Designing an antibody Fv against a bacterial Rieske domain-containing protein

Target, a bacterial Rieske domain-containing protein: MSDVERKIKKIKVAHVEDVQENQAIGIEVEGISFLIVKKDGKIYVFEDRCSHQEMPISENYDLEGGKLICMWHGAEFELETGKNLSMPAPAPIKKFETEINNGEIFVIIE

Starting heavy chain (HC) and light chain (LC), each numbered sequentially: VH: EVQLVESGGGLVQPGGSLRLSCAASGFTSSIPFMSWVRQAPGKGLEWVATILLSPGRAYYLDSVKGRFTISRDSSKNTLYLQMNSLRAEDTAVYYCAPVDLGAFAYWGQGTLVTVSS VL: DIQMTQSPSSLSASVGDRVTITCKASQNIYSILAWYQQKPGKAPKTLIYLASTLQTGVPSRFSGSGSGTDFTLTISSLQPEDFATYFCLQNHRNIFTFGQGTKVEIK

This is the structural model for those sequences.
């Protein structure tokens, strides 16, 4: 069977300077709502949708101790993985793989 | 019917301590955040502290950090505010108010704290 | 820290008047803004949350609008029972800030 090349799409979502240390921003690109987080110099990108009631995390959040906290109802997620850590979140939030090229943040979509 | 009843207010000298309580009942669902809000006589409203239901994470007005501790007893559905090292500027009516959707959804009737020599 | 500028500080109006109160935030707070009514000697009462959603039991003459930094509370036809002080509230990164209040007096 011939190898089937997977199509990998990269989407520019922001510049690293668009988000400050210990901050998050929300941006919609190509119909997807992205949450972009900068913490300890690292960039994390998730879908901007809390797994509890789908509220936009970018509008009401906290960052503490390696956790992303949706402050709509207090759901906690692990920043490194998007894994849900507390009630009321029933599931992880989707985390995207990222590349930074010349200061621009790209997310990898399949 | 939602009910919030604050108690524990009174007259105390500067440097003293008080513990406020708020008995909460009548909620049809869990309220993720509980808060204390105060109002000095003739002044506006000022947020003091908020505690999340899980995992008990708390947030404070800068001027009360290190002096005030918010806590709750989920088995009794009761909110507390331990106030230490009280100052004259802490004189206020203290309200218990749950948070929902970024706002204080309900309010108790308040309990008066007076800090005076 | 987010500063909330509420205006006017006070106003006088007649029964039946349209009354408008504004709050301006020093930075974007999306639509996470609430409005409260407080009568002398009473606890505050919730009128509006999420900028425009009316709390259950609040008369329809009250409405809220705005997003981002500029927000408005409107009383479409002022009633005698609307004599009160009105406050806006924002929530950002676990800090709640009230506006300084607007006293509405009935002529």
């Amino acid at each position: 069977m011939s190898d089937v090349e997977r199509k990998i799409k990269k989407i520019k979502v922001a510049h690293v300077e668009d988000v400050q240390e210990n901050q998050a921003i929300g941006i919609e690109v190509e119909g997807i709502s992205f949450l972009i987080v900068k913490k300890d110099g690292k960039i994390y990108v998730f879908e901007d949708r809390c797994s509890h009631q789908e509220m936009p995390i970018s509008e009401n959040y906290d960052l503490e101790g390696g956790k992303l906290i949706c402050m709509w109802h207090g759901a906690e997620f692990e920043l490194e993985t998007g894994k849900n850590l507390s009630m009321p979140a029933p599931a992880p939030i989707k985390k995207f793989e990222t590349e930074i090229n010349n200061g621009e943040i790209f997310v990898i979509i399949e | 019917e939602v009910q919030l009843v604050e108690s524990g207010g009174g007259l105390v000298q500067p440097g003293g301590s008080l513990r406020l309580s708020c008995a909460a009942s009548g909620f049809t669902s869990s309220i993720p955040f509980m808060s204390w809000v105060r109002q000095a006589p003739g002044k506006g409203l000022e947020w003091v502290a908020t505690i999340l239901l899980s995992p008990g994470r708390a947030y404070y007005l800068d001027s009360v950090k290190g002096r005030f501790t918010i806590s709750r007893d989920s088995s009794k559905n009761t909110l507390y505010l331990q106030m230490n090292s009280l100052r004259a500027e802490d004189t206020a009516v203290y309200y218990c108010a749950p948070v929902d959707l970024g706002a204080f959804a309900y309010w108790g009737q308040g309990t008066l704290v007076t800090v005076s020599s | 820290d987010i500063q909330m500028t509420q205006s006017p500080s006070s106003l006088s109006a007649s029964v039946g008047d349209r009354v408008t109160i504004t709050c301006k935030a020093s930075q974007n707070i999306y639509s996470i803004l609430a409005w409260y009514q407080q009568k002398p000697g009473k606890a505050p009462k919730t009128l509006i949350y999420l900028a425009s959603t009316l709390q259950t039991g609040v008369p329809s003459r009250f409405s809220g609008s705005g997003s981002g930094t500029d927000f408005t509370l409107t009383i479409s036809s002022l009633q005698p029972e609307d004599f009160a002080t009105y406050f806006c509230l924002q929530n950002h990164r676990n800090i709640f800030t009230f506006g300084q209040g607007t006293k509405v007096e009935i002529k």

All structures and binding effects were predicted by computer, not measured.

The first design changed HC proline 32 to alanine, arginine 57 to isoleucine and leucine 101 to tyrosine, and LC tyrosine 30 to phenylalanine. Next to the reference (the best design so far, initially the starting antibody), it was predicted to bind about equally well. HC Ala32 and LC Phe30 preserved their predecessors' packing. HC Ile57 gave up salt bridges to target Glu64 and Glu76, while HC Tyr101 gained a hydrogen bond to target Gln53. Gains and losses may have cancelled, and the reference stayed.

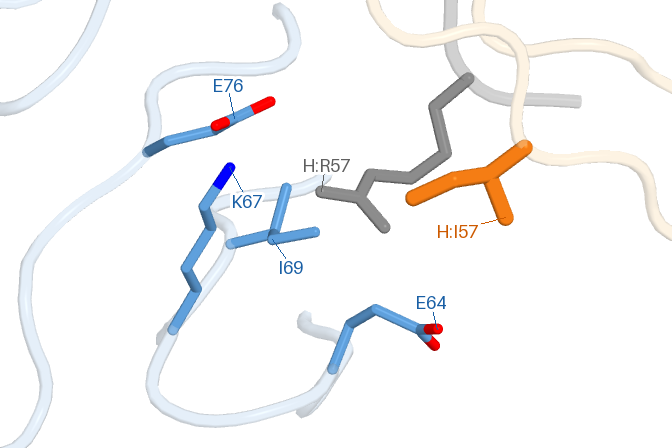
HC arginine 57 (gray) to isoleucine (orange), with target Glu64, Lys67, Ile69 and Glu76 in blue. In every panel, a dashed line is a polar contact in that particular model; the text counts only contacts that most of the models share.

With HC proline 55 to arginine and LC arginine 93 to histidine, predicted binding appeared essentially unaffected. HC Arg55 formed a salt bridge with target Glu76 but approached the similarly charged Lys67. LC His93 lost the bridge to target Asp62, yet still packed against Tyr61 and hydrogen-bonded to its backbone. Neither mutation was kept.

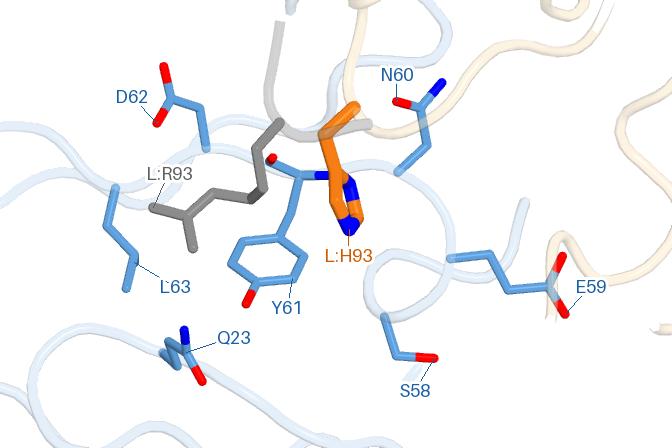
LC arginine 93 to histidine, with target Asn60, Tyr61 and Asp62.

HC phenylalanine 33 to tyrosine, proline 55 to asparagine and arginine 57 to tyrosine, together with LC isoleucine 32 to lysine, produced far looser predicted binding than the reference. No reliable bound arrangement emerged, so the new contacts were unknown. HC Phe33 had rested on target Met71, His73 and Gly74, and LC Ile32 on target Glu59, Asn60 and Trp72. Adding a hydroxyl or a charge at these packing sites may have been costly.

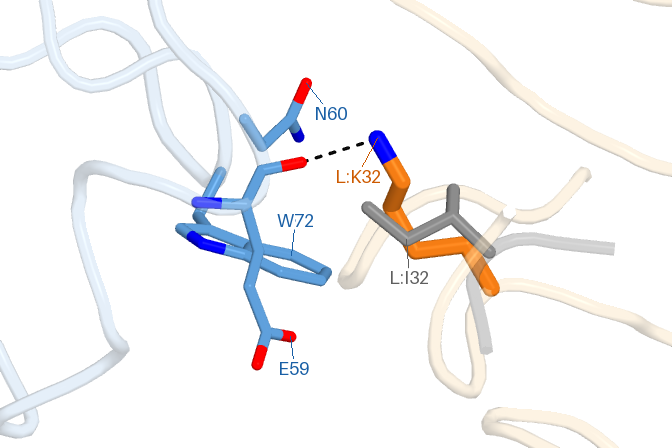
LC isoleucine 32 to lysine, with target Glu59, Asn60 and Trp72.

The binder with HC leucine 52 to arginine and LC arginine 93 to glycine, asparagine 94 to arginine and isoleucine 95 to threonine was expected to bind less avidly than the reference. HC Arg52 left target Met71 and paired with Glu76, which HC Arg57 then lost. LC Arg94 took over the salt bridge to target Asp62, but LC Gly93 had no side chain to cover target Tyr61. The new arginines apparently just replaced existing bridges while packing was sacrificed.

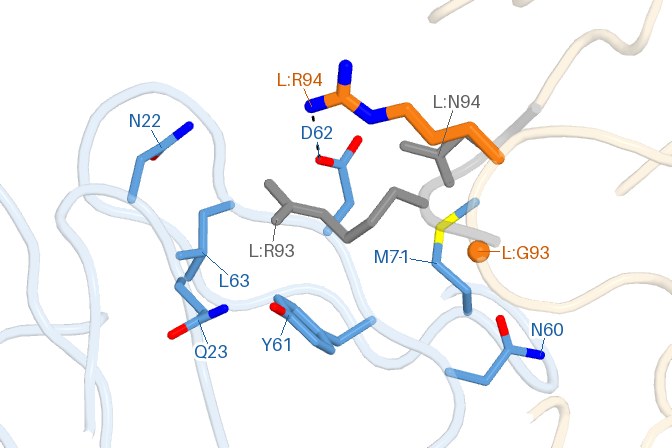
LC arginine 93 to glycine and asparagine 94 to arginine, with target Asn60, Tyr61, Asp62 and Met71.

For HC phenylalanine 33 to isoleucine with LC isoleucine 32 to phenylalanine, predicted binding deteriorated sharply. Again the complex could not be modelled with confidence. Both replacements were hydrophobic, which suggested that shape also mattered at one or both of these sites around target Met71 to Gly74.

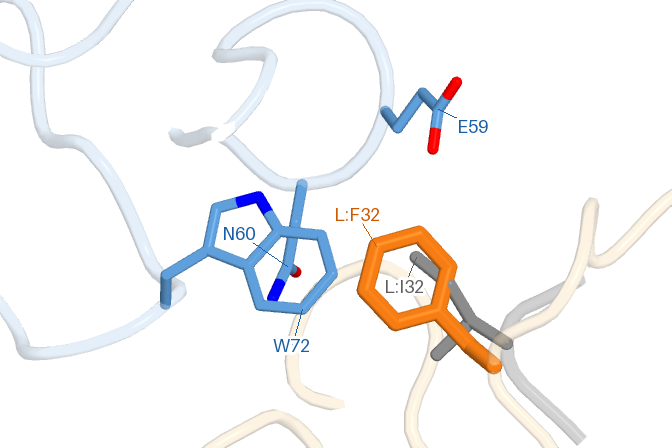
LC isoleucine 32 to phenylalanine, with target Glu59, Asn60 and Trp72.

Next to the reference, a design with HC serine 54 to tyrosine and proline 55 to serine, plus LC tyrosine 30 to tryptophan and isoleucine 32 to leucine, was predicted to bind better. Both HC positions had lacked steady contacts. Now the Tyr54 ring lay against target Met87 and Pro88, and Ser55 hydrogen-bonded to target Glu76. LC Trp30 maintained packing on target Glu59, and LC Leu32 on target Asn60 and Trp72. The wider footprint plausibly outweighed the loss of HC Arg57's bridge to target Glu64. All four mutations entered the reference.

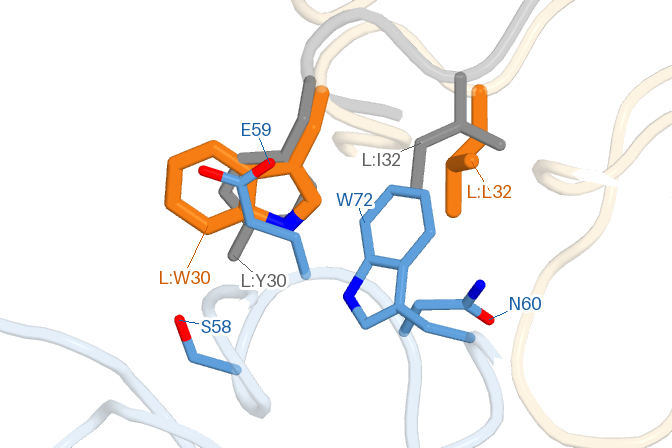
LC isoleucine 32 to leucine and tyrosine 30 to tryptophan, with target Glu59, Asn60 and Trp72.

In the presence of HC proline 32 to tyrosine and LC phenylalanine 96 to tyrosine, predicted binding appeared enhanced. HC Pro32 had touched only target His73, whereas the larger tyrosine also reached His52 and Pro88, ring-shaped neighbours well suited to aromatic packing. LC residue 96 made no stable target contact in either form, making HC Tyr32 the likelier contributor. Both were carried forward.

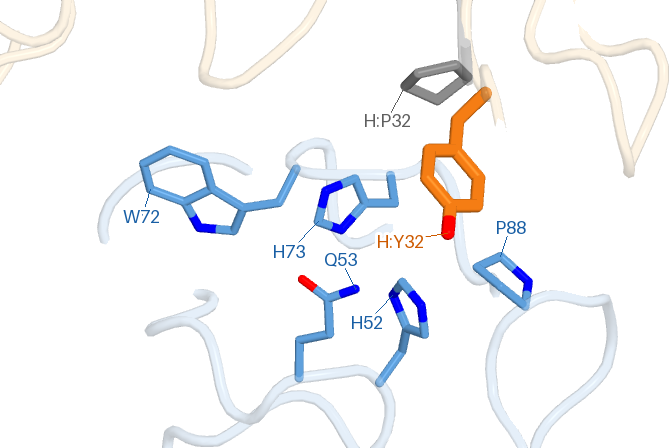
HC proline 32 to tyrosine, with target His52, His73 and Pro88.

LC tryptophan 30 to glutamate and arginine 93 to serine produced looser computed binding than the reference. LC Glu30 only grazed target Glu59, whose negative charge probably made it a poor partner. LC Ser93 hydrogen-bonded to target Asn60 and the Tyr61 backbone, but lacked arginine's packing on Tyr61 and its bridge to Asp62.

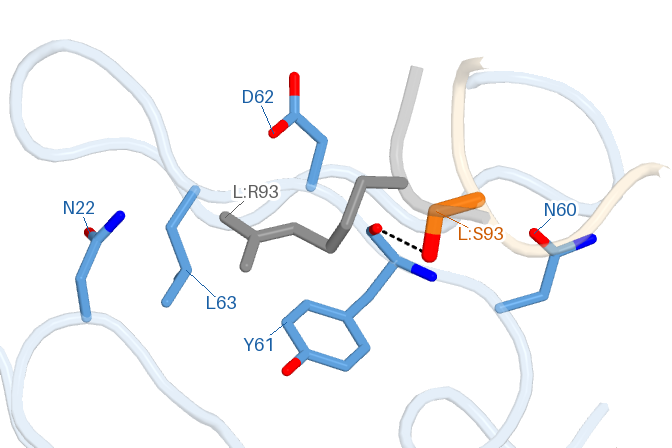
LC arginine 93 to serine, with target Asn60, Tyr61 and Asp62.

The binder with HC phenylalanine 33 to glutamine and arginine 57 to tyrosine was expected to bind far less avidly than the reference. HC Gln33 hydrogen-bonded to the backbone of target Met71 and Trp72, but of the ring's packing it retained only His73. HC Tyr57 hydrogen-bonded to target Glu64 while losing Ile69 and the Glu76 bridge. Because polar groups already bond with water, these new hydrogen bonds may have repaid little of the loss.

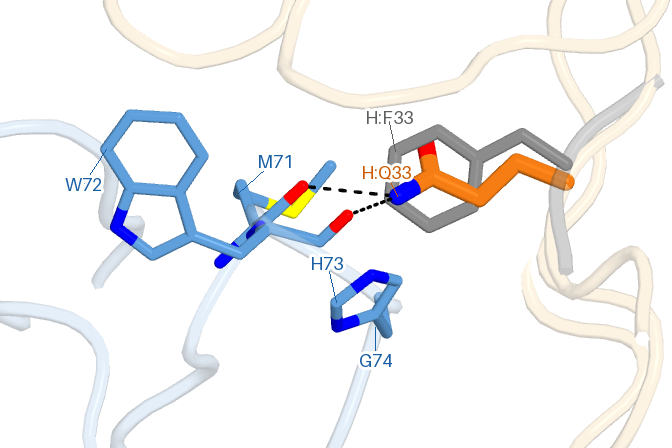
HC phenylalanine 33 to glutamine, with target Met71, Trp72, His73 and Gly74.

When HC tyrosine 54 to serine was combined with LC leucine 32 to threonine, predicted binding deteriorated greatly. Restoring serine uncovered target Met87 and Pro88, and the shorter, more polar LC Thr32 kept target Trp72 but lost Asn60. The hydrogen bond from HC Ser55 to target Glu76 also disappeared. Reduced packing on both chains was a plausible cause.

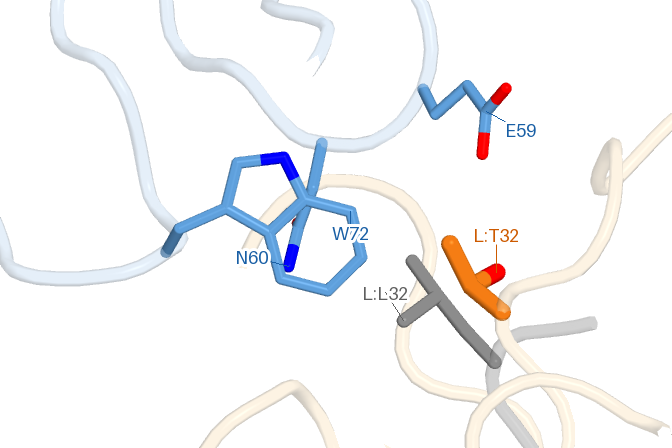
LC leucine 32 to threonine, with target Glu59, Asn60 and Trp72.

Next to the reference, the design with HC leucine 52 to isoleucine, serine 55 to leucine and tyrosine 59 to methionine, plus LC leucine 50 to isoleucine, was predicted to bind far worse. HC Leu55 packed against target Ile69 and Glu76 but could not hydrogen-bond to the carboxylate, and HC Met59 lost tyrosine's hydrogen bond to target Asp62. HC Ile52 no longer reached target Gly74, and LC Ile50 lost target Trp72, so even swaps between isomers accompanied a changed fit.

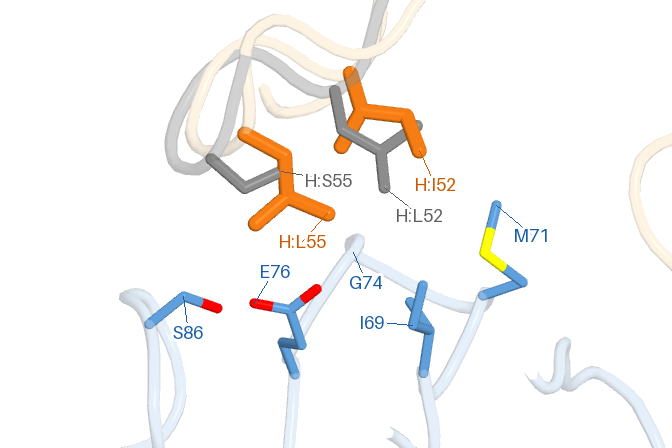
HC serine 55 to leucine and leucine 52 to isoleucine, with target Ile69, Met71, Gly74 and Glu76.

With HC leucine 52 to glycine and LC tryptophan 30 to tyrosine, modelled binding appeared diminished. LC Tyr30 still lay against target Glu59, but HC Gly52 left target Met71 and Gly74 without the leucine's packing. Hydrogen bonds from HC Ser55 and Tyr59 vanished too, hinting that leucine helped position its loop.

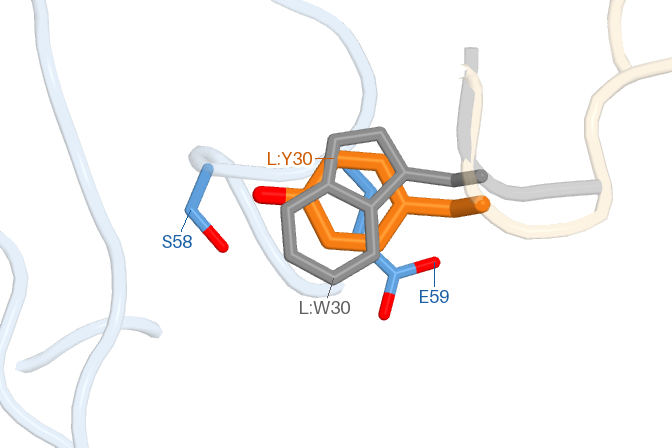
LC tryptophan 30 to tyrosine, with target Ser58 and Glu59.

HC serine 55 to glycine and LC arginine 93 to valine produced much looser predicted binding than the reference. HC Gly55 lost the hydrogen bond to target Glu76, and neighbouring HC Tyr54 slipped off target Pro88, perhaps through added loop flexibility. Short, nonpolar LC Val93 merely brushed target Asn60 and Tyr61 and could not pair with Asp62.

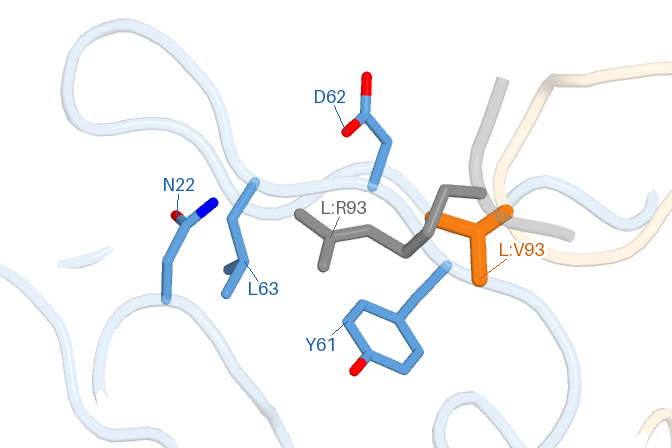
LC arginine 93 to valine, with target Asn22, Tyr61 and Asp62.

The binder with HC tyrosine 32 to threonine and serine 55 to alanine was expected to bind less avidly than the reference. HC Thr32 exchanged packing across target His52, His73 and Pro88 for a hydrogen bond to the His73 backbone. HC Ala55 still touched target Glu76 but had no hydroxyl to offer it. Either loss could have contributed.

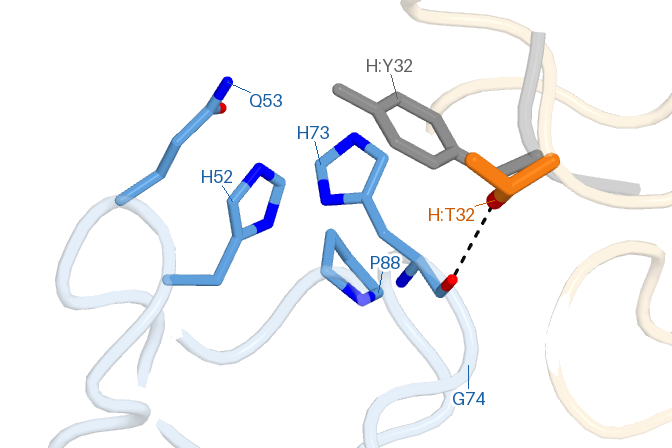
HC tyrosine 32 to threonine, with target His52, His73 and Pro88.

For HC alanine 105 to aspartate with LC asparagine 94 to arginine, predicted binding improved relative to the reference. LC Asn94 had only packed against target Asp62, and arginine added a salt bridge. LC Arg93 surrendered its own bridge but stayed on target Tyr61, gaining hydrogen bonds to that residue's backbone and to Asn60, while LC His92 bonded to the target's Glu59 backbone. This may explain the contrast with the earlier Arg94 design, which had glycine at LC 93. HC Asp105 had no steady target contact, leaving its role unexplained. Both mutations were kept.

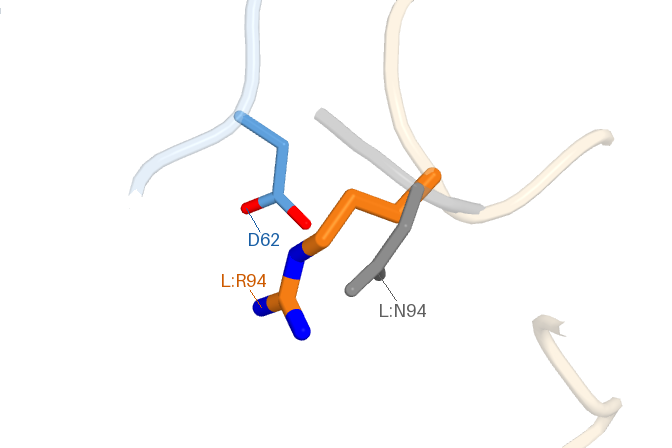
LC asparagine 94 to arginine, with target Asp62.

Next to that reference, the design with HC tyrosine 32 to leucine and tyrosine 54 to glutamate was predicted to bind worse. HC Leu32 retained only target His73, and HC Glu54 only target Met87. Target His52 and Pro88 lost these partners, suggesting that broad rings suited this patch better than an aliphatic or acidic side chain.

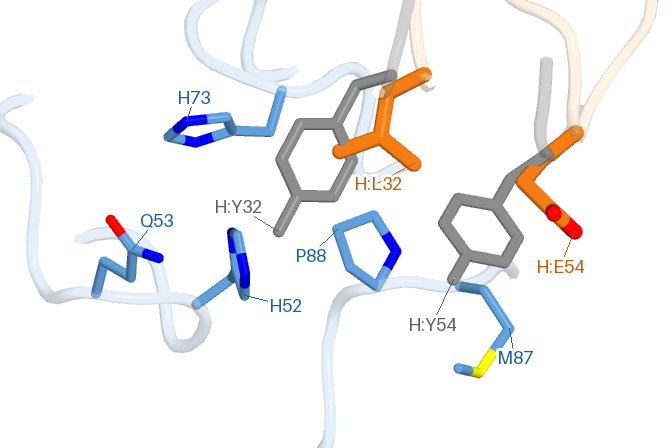
HC tyrosine 32 to leucine and tyrosine 54 to glutamate, with target His52, His73, Met87 and Pro88.

The best design therefore carried HC Tyr32, Tyr54, Ser55 and Asp105 with LC Trp30, Leu32, Arg94 and Tyr96. It had a confidently modelled interface and was predicted to bind far better than the starting antibody.

Final sequences: VH: EVQLVESGGGLVQPGGSLRLSCAASGFTSSIYFMSWVRQAPGKGLEWVATILLYSGRAYYLDSVKGRFTISRDSSKNTLYLQMNSLRAEDTAVYYCAPVDLGAFDYWGQGTLVTVSS VL: DIQMTQSPSSLSASVGDRVTITCKASQNIWSLLAWYQQKPGKAPKTLIYLASTLQTGVPSRFSGSGSGTDFTLTISSLQPEDFATYFCLQNHRRIYTFGQGTKVEIK

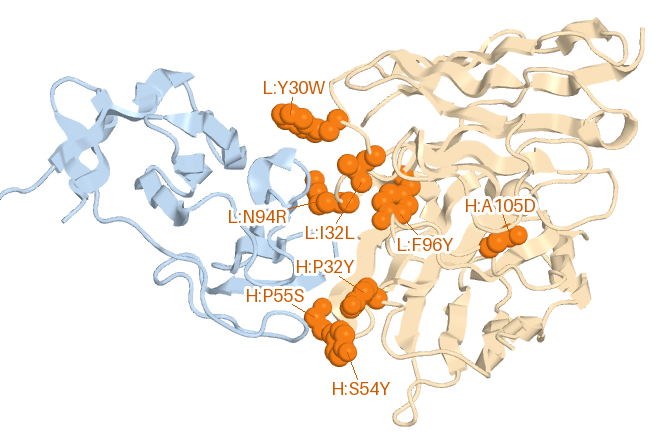
The final complex, with the target pale blue, the binder pale orange and side chains that differ from the start as orange spheres.

Mutations always came in groups, so preferences at single positions remained inferences. The predictions favored close packing around target Met71 to Gly74, using phenylalanine at HC 33, leucine at HC 52 and leucine or isoleucine at LC 32. They also favored tyrosines at HC 32 and 54 to cover target His52, Met87 and Pro88, and an aromatic at LC 30 against target Glu59. The acidic residues were best served by hydroxyls and positive charges: HC Ser55 and Arg57 for target Glu76, and HC Tyr59 and LC Arg94 for target Asp62. LC 93 needed enough side chain to rest on target Tyr61, as arginine and histidine provided. The predictions argued against replacing HC Phe33, putting lysine, phenylalanine or threonine at LC 32, placing an acid beside target Glu59, and trading broad packing for isolated hydrogen bonds.